A protein surface that sets acidic and basic side chains beside aromatic and aliphatic ones poses a double problem: a binder must cover the nonpolar groups without leaving nearby charges stripped of water and unpaired. The largely helical site considered here, on a DUF2783 domain-containing protein from Haematobacter, was of this kind, and the binder was a nanobody (VHH). All structures were modelled, so every effect on binding is a prediction rather than a measurement.

The target sequence was: MSAVPASHLSSVPQDTGEVAIRTAVAVLLANVRGEYNRLCLVDDLEDLASDSRADEAEVLRTIASQVRRLVKM

The starting nanobody was: EVQLVESGGGLVQTGDSLRLSCAASGSGFGPSTMAWFRQAPGKQRELVARVFKEGEAYYADFAKVRFTISRDTAKQTVYLQMSSLRPEDTAVYYCAVERNGTSYWGQGTQVTVSS

Predicted structure:
């Protein structure tokens, strides 16, 4: 059932948000290197989430959670 | 190469204060951004506070009211003053600095806050 791509051609609703989040995390990790800097980034993302609307805050906290799991990578 | 040594941890009671110290040595201590992180058992390491080379400080939300980071450049030392300690502050506290993509960490100092 998941054979239909959607994100770029609007055909797969399989979590375009999830793809966007994974892409954002990949870009952030490519540009923010090392455990120290990545943990600081997590804190920055969580601070921003606290100042954001609920839907934006959820996205930011999800990104922060994924970066936190990957700080040593 | 930077070497960091934390001290000042211990066992205290809820409501107590502690001051942690981090002595830095090695080449190029200079005006670098320094930070305190903590790691509670079973949890991932998290930022507590950082002090930038210009002297500004930033704090994680949980630390904004109760903790103060400061530095003494002449002594190559950074401090974390912790007040109104709570059991959830129990963790190993690490001093850290980042340089050219490399993170340098102290060995950590244990803070235990009893109920």
């Amino acid at each position: 059932m998941s054979a239909v791509p959607a994100s770029h051609l609007s055909s797969v609703p399989q979590d375009t948000g999830e793809v966007a989040i994974r892409t954002a995390v990949a870009v952030l990790l490519a540009n923010v290197r090392g455990e120290y800097n990545r943990l600081c980034l997590v804190d920055d993302l969580e601070d921003l989430a606290s100042d954001s609307r609920a839907d934006e805050a959820e996205v930011l906290r999800t990104i922060a959670s994924q970066v936190r799991r990957l700080v040593k990578m | 190469e930077v070497q960091l040594v934390e001290s000042g941890g211990g066992l205290v009671q809820t409501g107590d204060s502690l001051r942690l110290s981090c002595a830095a040595s090695g080449s190029g201590f200079g005006p670098s951004t320094m930070a305190w992180f903590r790691q509670a058992p079973g949890k991932q390491r998290e930022l507590v506070a950082r002090v930038f080379k210009e002297g500004e400080a930033y704090y994680a939300d949980f630390a904004k009211v109760r903790f103060t980071i400061s530095r003494d450049t002449a002594k190559q030392t950074v401090y974390l003053q912790m007040s109104s300690l709570r059991p959830e502050d129990t963790a190993v506290y690490y001093c850290a600095v980042e340089r050219n993509g490399t993170s340098y960490w102290g060995q950590g100092t244990q803070v235990t806050v009893s109920s």

Residues are numbered sequentially along each chain, not by an antibody scheme, and belong to the binder unless assigned to the target. The starting nanobody, which had no reliable placement on the target, served as the initial lead.

The first design made the change E54→S in CDR2, the second of the variable loops, where the glutamate had no assignable partner. It ranked worse and was set aside. Its placement remained uncertain, so no contact could explain the cost of removing the acid.

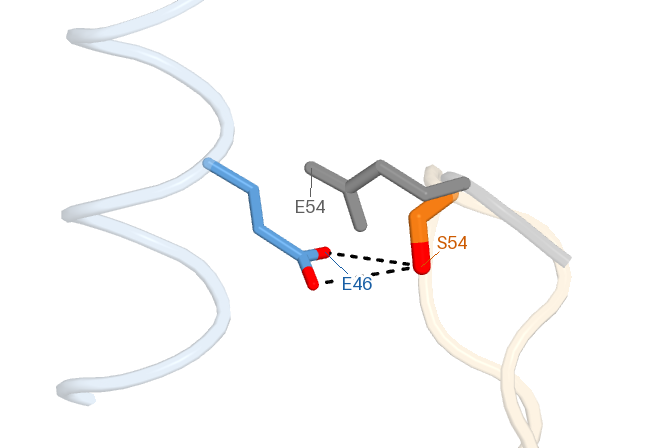
E54→S near target E46, with the old binder laid onto the new pose, the old side chain in gray, the new in orange and target residues in blue. The close-ups each come from a single predicted structure, whose polar contacts are dashed; the text follows the consensus of the predictions, so the two can differ.

In CDR1, T33→F exchanged a small polar residue, also without established contacts, for an aromatic ring. The ranking was essentially unchanged, and threonine stayed. The added nonpolar surface did not settle the nanobody into a defined position.

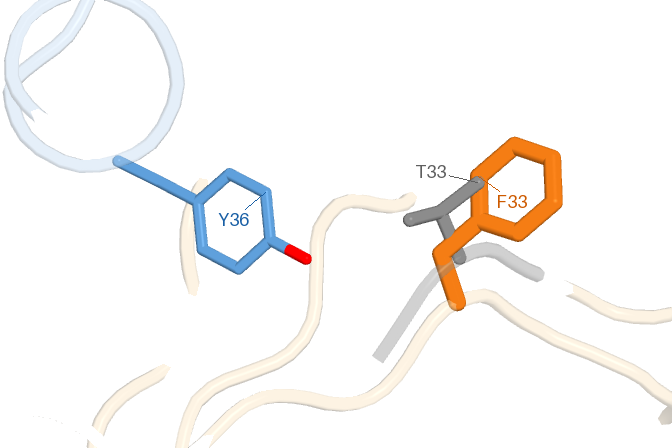
T33→F, shown with target Y36.

E98→S shortened and neutralized a CDR3 glutamate whose partners were likewise unknown. This design came out about level with the current lead and was not adopted. The serine found no consistent partner on the target.

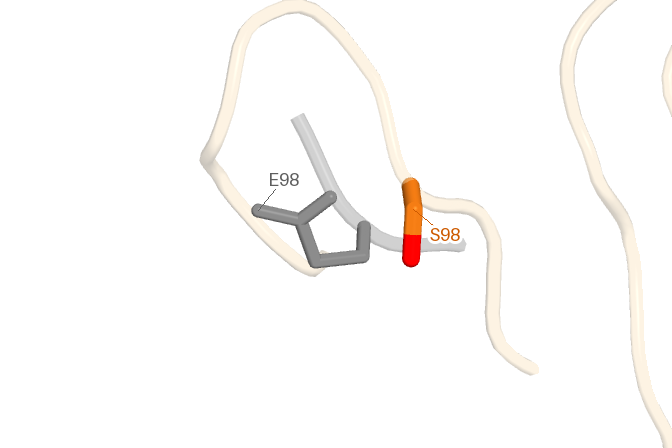
E98→S, with the old binder laid onto the new pose and no target residue near enough to draw.

Y58→H and Y59→N together replaced neighbouring CDR2 tyrosines, neither with a known contact. The design came out ahead in the prediction and became the current lead. H58 hydrogen-bonded to target D43 and D47, whereas N59 made no lasting contact. A compact imidazole that can donate hydrogen bonds plausibly suited these carboxylates, one helical turn apart, although the gain could not be assigned to either change alone.

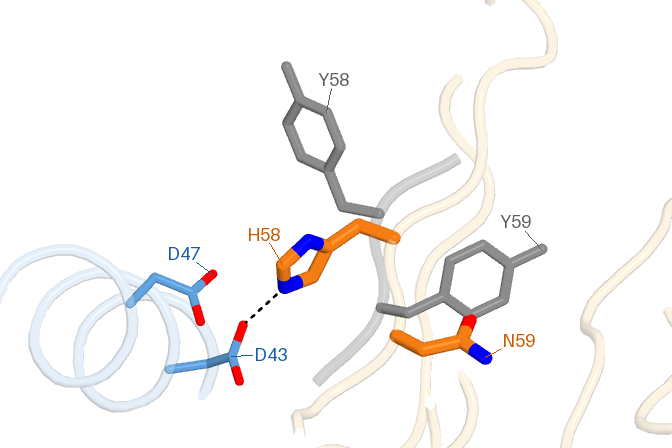
Y58→H and Y59→N, shown with target D43 and D47.

At the base of CDR3, A96→S added a hydroxyl to an alanine that rested against target Y36. The design ranked worse, so alanine was retained. With serine, the complex could no longer be placed reliably, perhaps because a hydroxyl was costly to bury where a methyl group had met the ring.

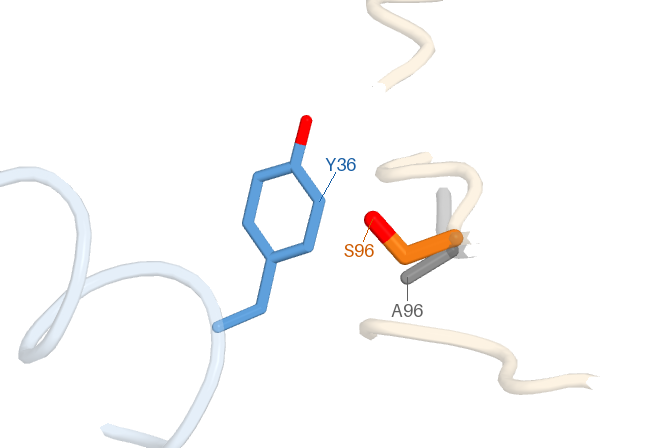
A96→S beside target Y36, with the variant laid onto the earlier design's pose.

N59→G removed a CDR2 side chain that had no regular partner. The prediction hardly moved, and the current lead kept asparagine. Glycine was equally disengaged, although elsewhere D61 gained a hydrogen bond to target S50 and S103 settled against target Y36. The asparagine side chain therefore seemed to contribute little.

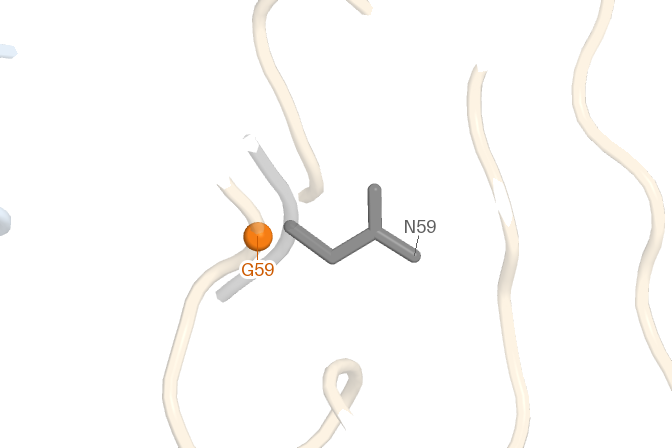
N59→G, with no target residue near enough to draw.

R50→K altered a CDR2 arginine that lay against target C40 and formed salt bridges with target D43 and D44. The design fell far behind in the prediction and was discarded. No dependable pose remained. Since lysine preserved the positive charge, the position probably relied on something more particular to arginine, such as its reach or its broad, flat guanidinium group.

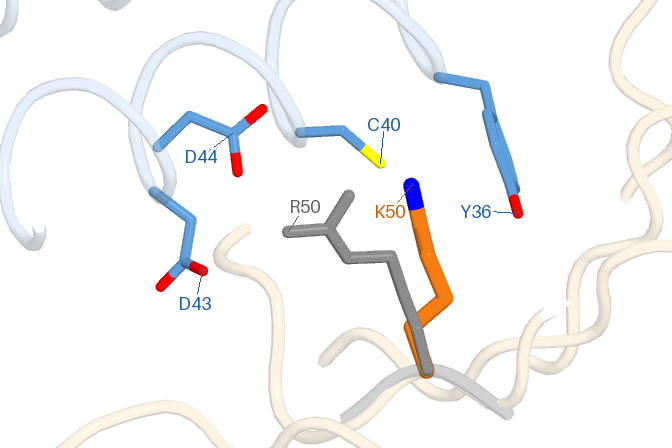
R50→K among target Y36, C40, D43 and D44, with the variant laid onto the earlier design's pose.

In CDR3, V97→T swapped a methyl group for a hydroxyl on a residue that only grazed target Y36. This design ranked better and was carried forward. Threonine touched the tyrosine just as lightly, but S103 now hydrogen-bonded to the backbone of target Y36, and D61 to target S50. The benefit may have been indirect, arising from how the loop sat. The D61 bond was the less likely cause, having also appeared with N59→G to no advantage.

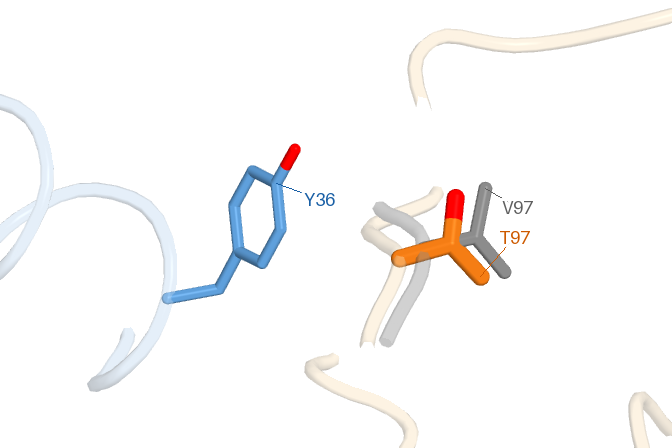
V97→T, shown with target Y36.

A35→N introduced an amide at a CDR1 alanine that was nestled against target Y36. The result ranked worse, and the change was dropped. Asparagine kept the packing and added a hydrogen bond to that tyrosine, while Q44 reached target R69. However, E98 lost its contact with target N37, and S103 its bond to the backbone of target Y36. The larger side chain apparently made its own bond at the expense of the fit of CDR3.

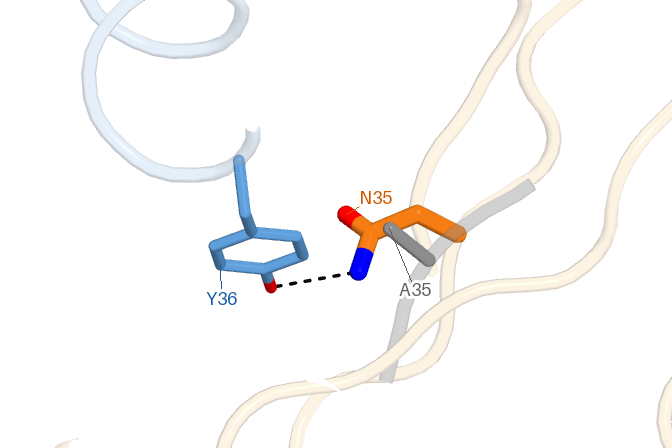
A35→N, shown with target Y36.

The next design combined T33→R, at a threonine that brushed target Y36, with H58→Y, at the histidine bonded to target D43 and D47. It ranked far worse, and neither change was kept. The new arginine formed salt bridges with target D43, D44 and D47 and a backbone hydrogen bond to target Y36. The restored tyrosine hydrogen-bonded to target E35 and leaned on target E35, L39 and V71, while D61 lost its bond to target S50. This exchange of partners suggested a shifted and less favorable pose, though neither change could be blamed alone.

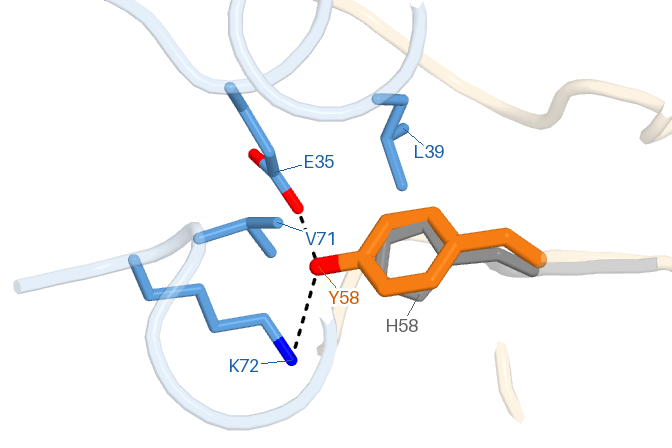
H58→Y with target E35, L39, V71 and K72, the old binder laid onto the new pose.

T33→D placed an acid at the same CDR1 position, where threonine still only skimmed target Y36. The design came out far ahead in the prediction and took over as the current lead. Aspartate made equally slight contact with the tyrosine, and R50 lost its salt bridge to target D43, so the contacts did not explain the gain. The short carboxylate might have organized the binder's own loops in a way that phenylalanine had not, but this remained conjecture.

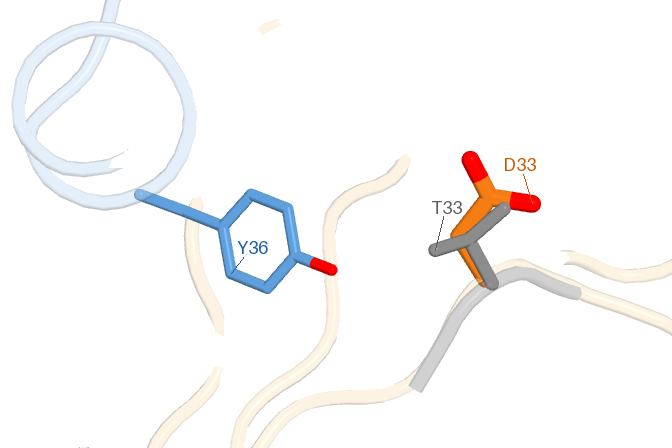
T33→D, shown with target Y36.

D33→I and E98→F made two acidic positions hydrophobic. The aspartate had been at the fringe of target Y36, and the glutamate had lain against target Y36 and N37. This combination ranked far worse and was rejected. The model lost its well-defined pose, which could have reflected the missing charges, the added bulk or both; the two changes could not be separated.

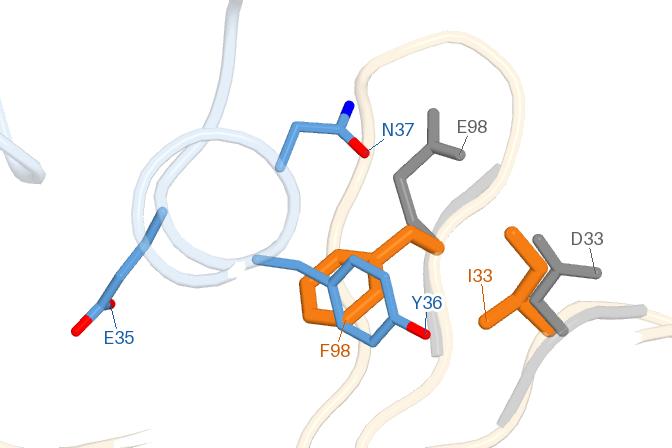
D33→I and E98→F near target E35, Y36 and N37, with the variant laid onto the earlier design's pose.

R50→I substituted a branched hydrocarbon for the arginine, which in the current lead rested on target C40. The prediction put this design far behind, and arginine stayed. Isoleucine lost the cysteine contact and made only a glancing one with target Y36. Taken with the lysine result, this suggested that neither charge nor nonpolar surface alone could stand in for arginine.

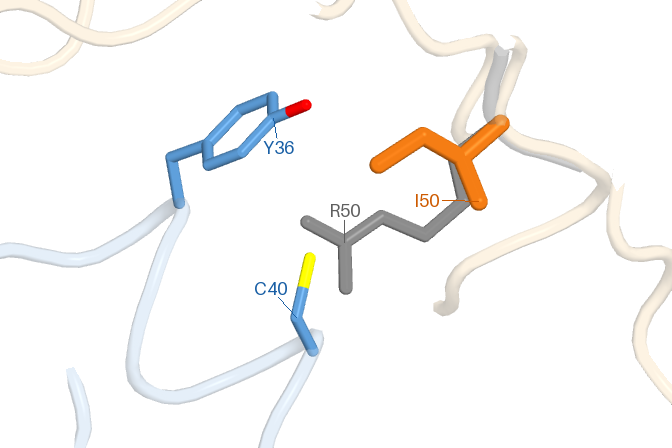
R50→I, shown with target Y36 and C40.

G101→D and S103→A were made together in CDR3. The glycine had lightly touched target R33, G34 and N37, and the serine had hydrogen-bonded to the backbone of target E35 and Y36. The design ranked worse and was not retained. Aspartate found no stable partner, and alanine merely brushed target Y36. Loss of the serine hydroxyl was a plausible cause, but so was loss of the backbone freedom that glycine gives a turn.

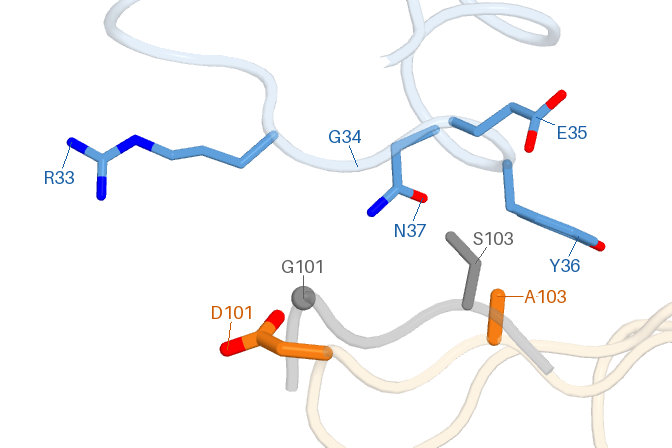
G101→D and S103→A, shown with target R33, G34, E35, Y36 and N37.

G101→D was then paired with S103→R, replacing the same lightly engaged glycine and backbone-bonded serine. This design came out far behind the current lead, which was kept. D101 again lacked a partner, while R103 lay on target Y36 and hydrogen-bonded to the backbone of target R33. Q44 met target R69 and R45 formed a salt bridge with target E35, but E98 lost target N37. Because both designs shared D101, the steeper decline pointed to arginine being less suitable than alanine at position 103, probably through its bulk or charge.

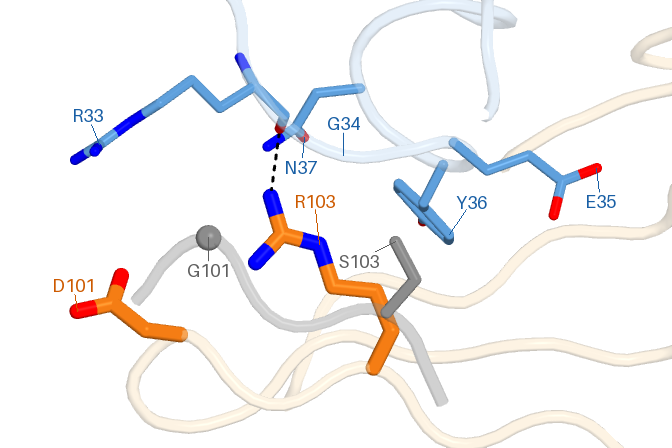
G101→D and S103→R, shown with target R33, G34, E35, Y36 and N37.

E98→V put a short, branched side chain in place of the glutamate that lay across target Y36 and N37. It ranked worse, leaving the current lead unchanged. Valine maintained the tyrosine contact but not the asparagine contact, and a new salt bridge between R45 and target E35 did not compensate. Glutamate's reach may have mattered once the pose was established; serine had made no difference here, but in the poorly placed starting nanobody.

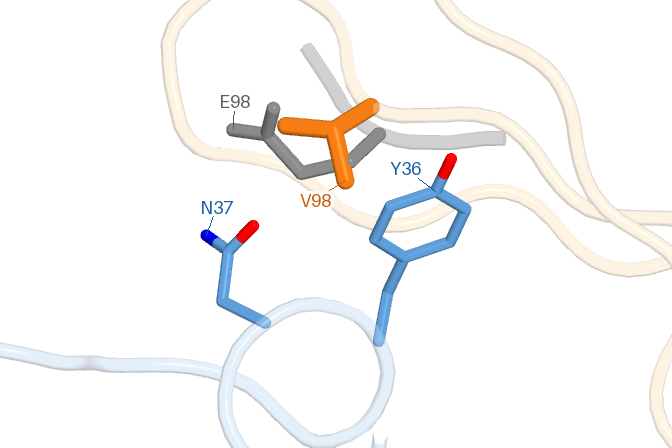
E98→V, shown with target Y36 and N37.

The best design overall carried T33→D, Y58→H, Y59→N and V97→T. It ranked far better than the starting nanobody, and its interface was predicted with confidence.

Its sequence was: EVQLVESGGGLVQTGDSLRLSCAASGSGFGPSDMAWFRQAPGKQRELVARVFKEGEAHNADFAKVRFTISRDTAKQTVYLQMSSLRPEDTAVYYCATERNGTSYWGQGTQVTVSS

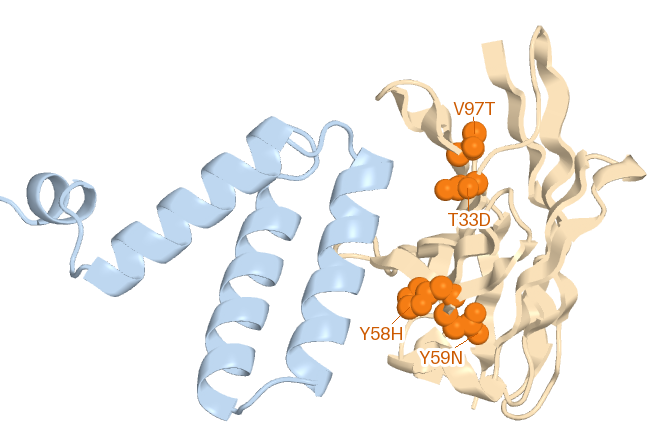
The final complex, with the target in pale blue, the binder in pale orange and the side chains that differ from the start as orange spheres.

The predictions favored a binder built around target Y36. Small nonpolar A35 and A96 met this tyrosine, and the framework aromatics F37 and W105 covered both it and target L39. The long side chain of E98 extended to target N37, while the small, hydroxyl-bearing S103 bonded to the backbone of target E35 and Y36. Further along the helix, the favored arrangement had R50 against target C40 and a hydrogen-bond donor, H58, facing target D43 and D47. Framework L47 met target D43, and Q44 and R45 met target R68, although no framework position was varied. Aspartate at 33 and threonine at 97 were preferred despite making little direct contact.

The predictions disfavored larger, polar residues at binder positions 35 and 96, lysine or isoleucine at 50, valine at 98, and the joint replacement of G101 and S103. They also gave no reason to pursue extra salt bridges or hydrogen bonds for their own sake, since designs that gained them while disturbing the fit around target Y36 and N37 came out behind.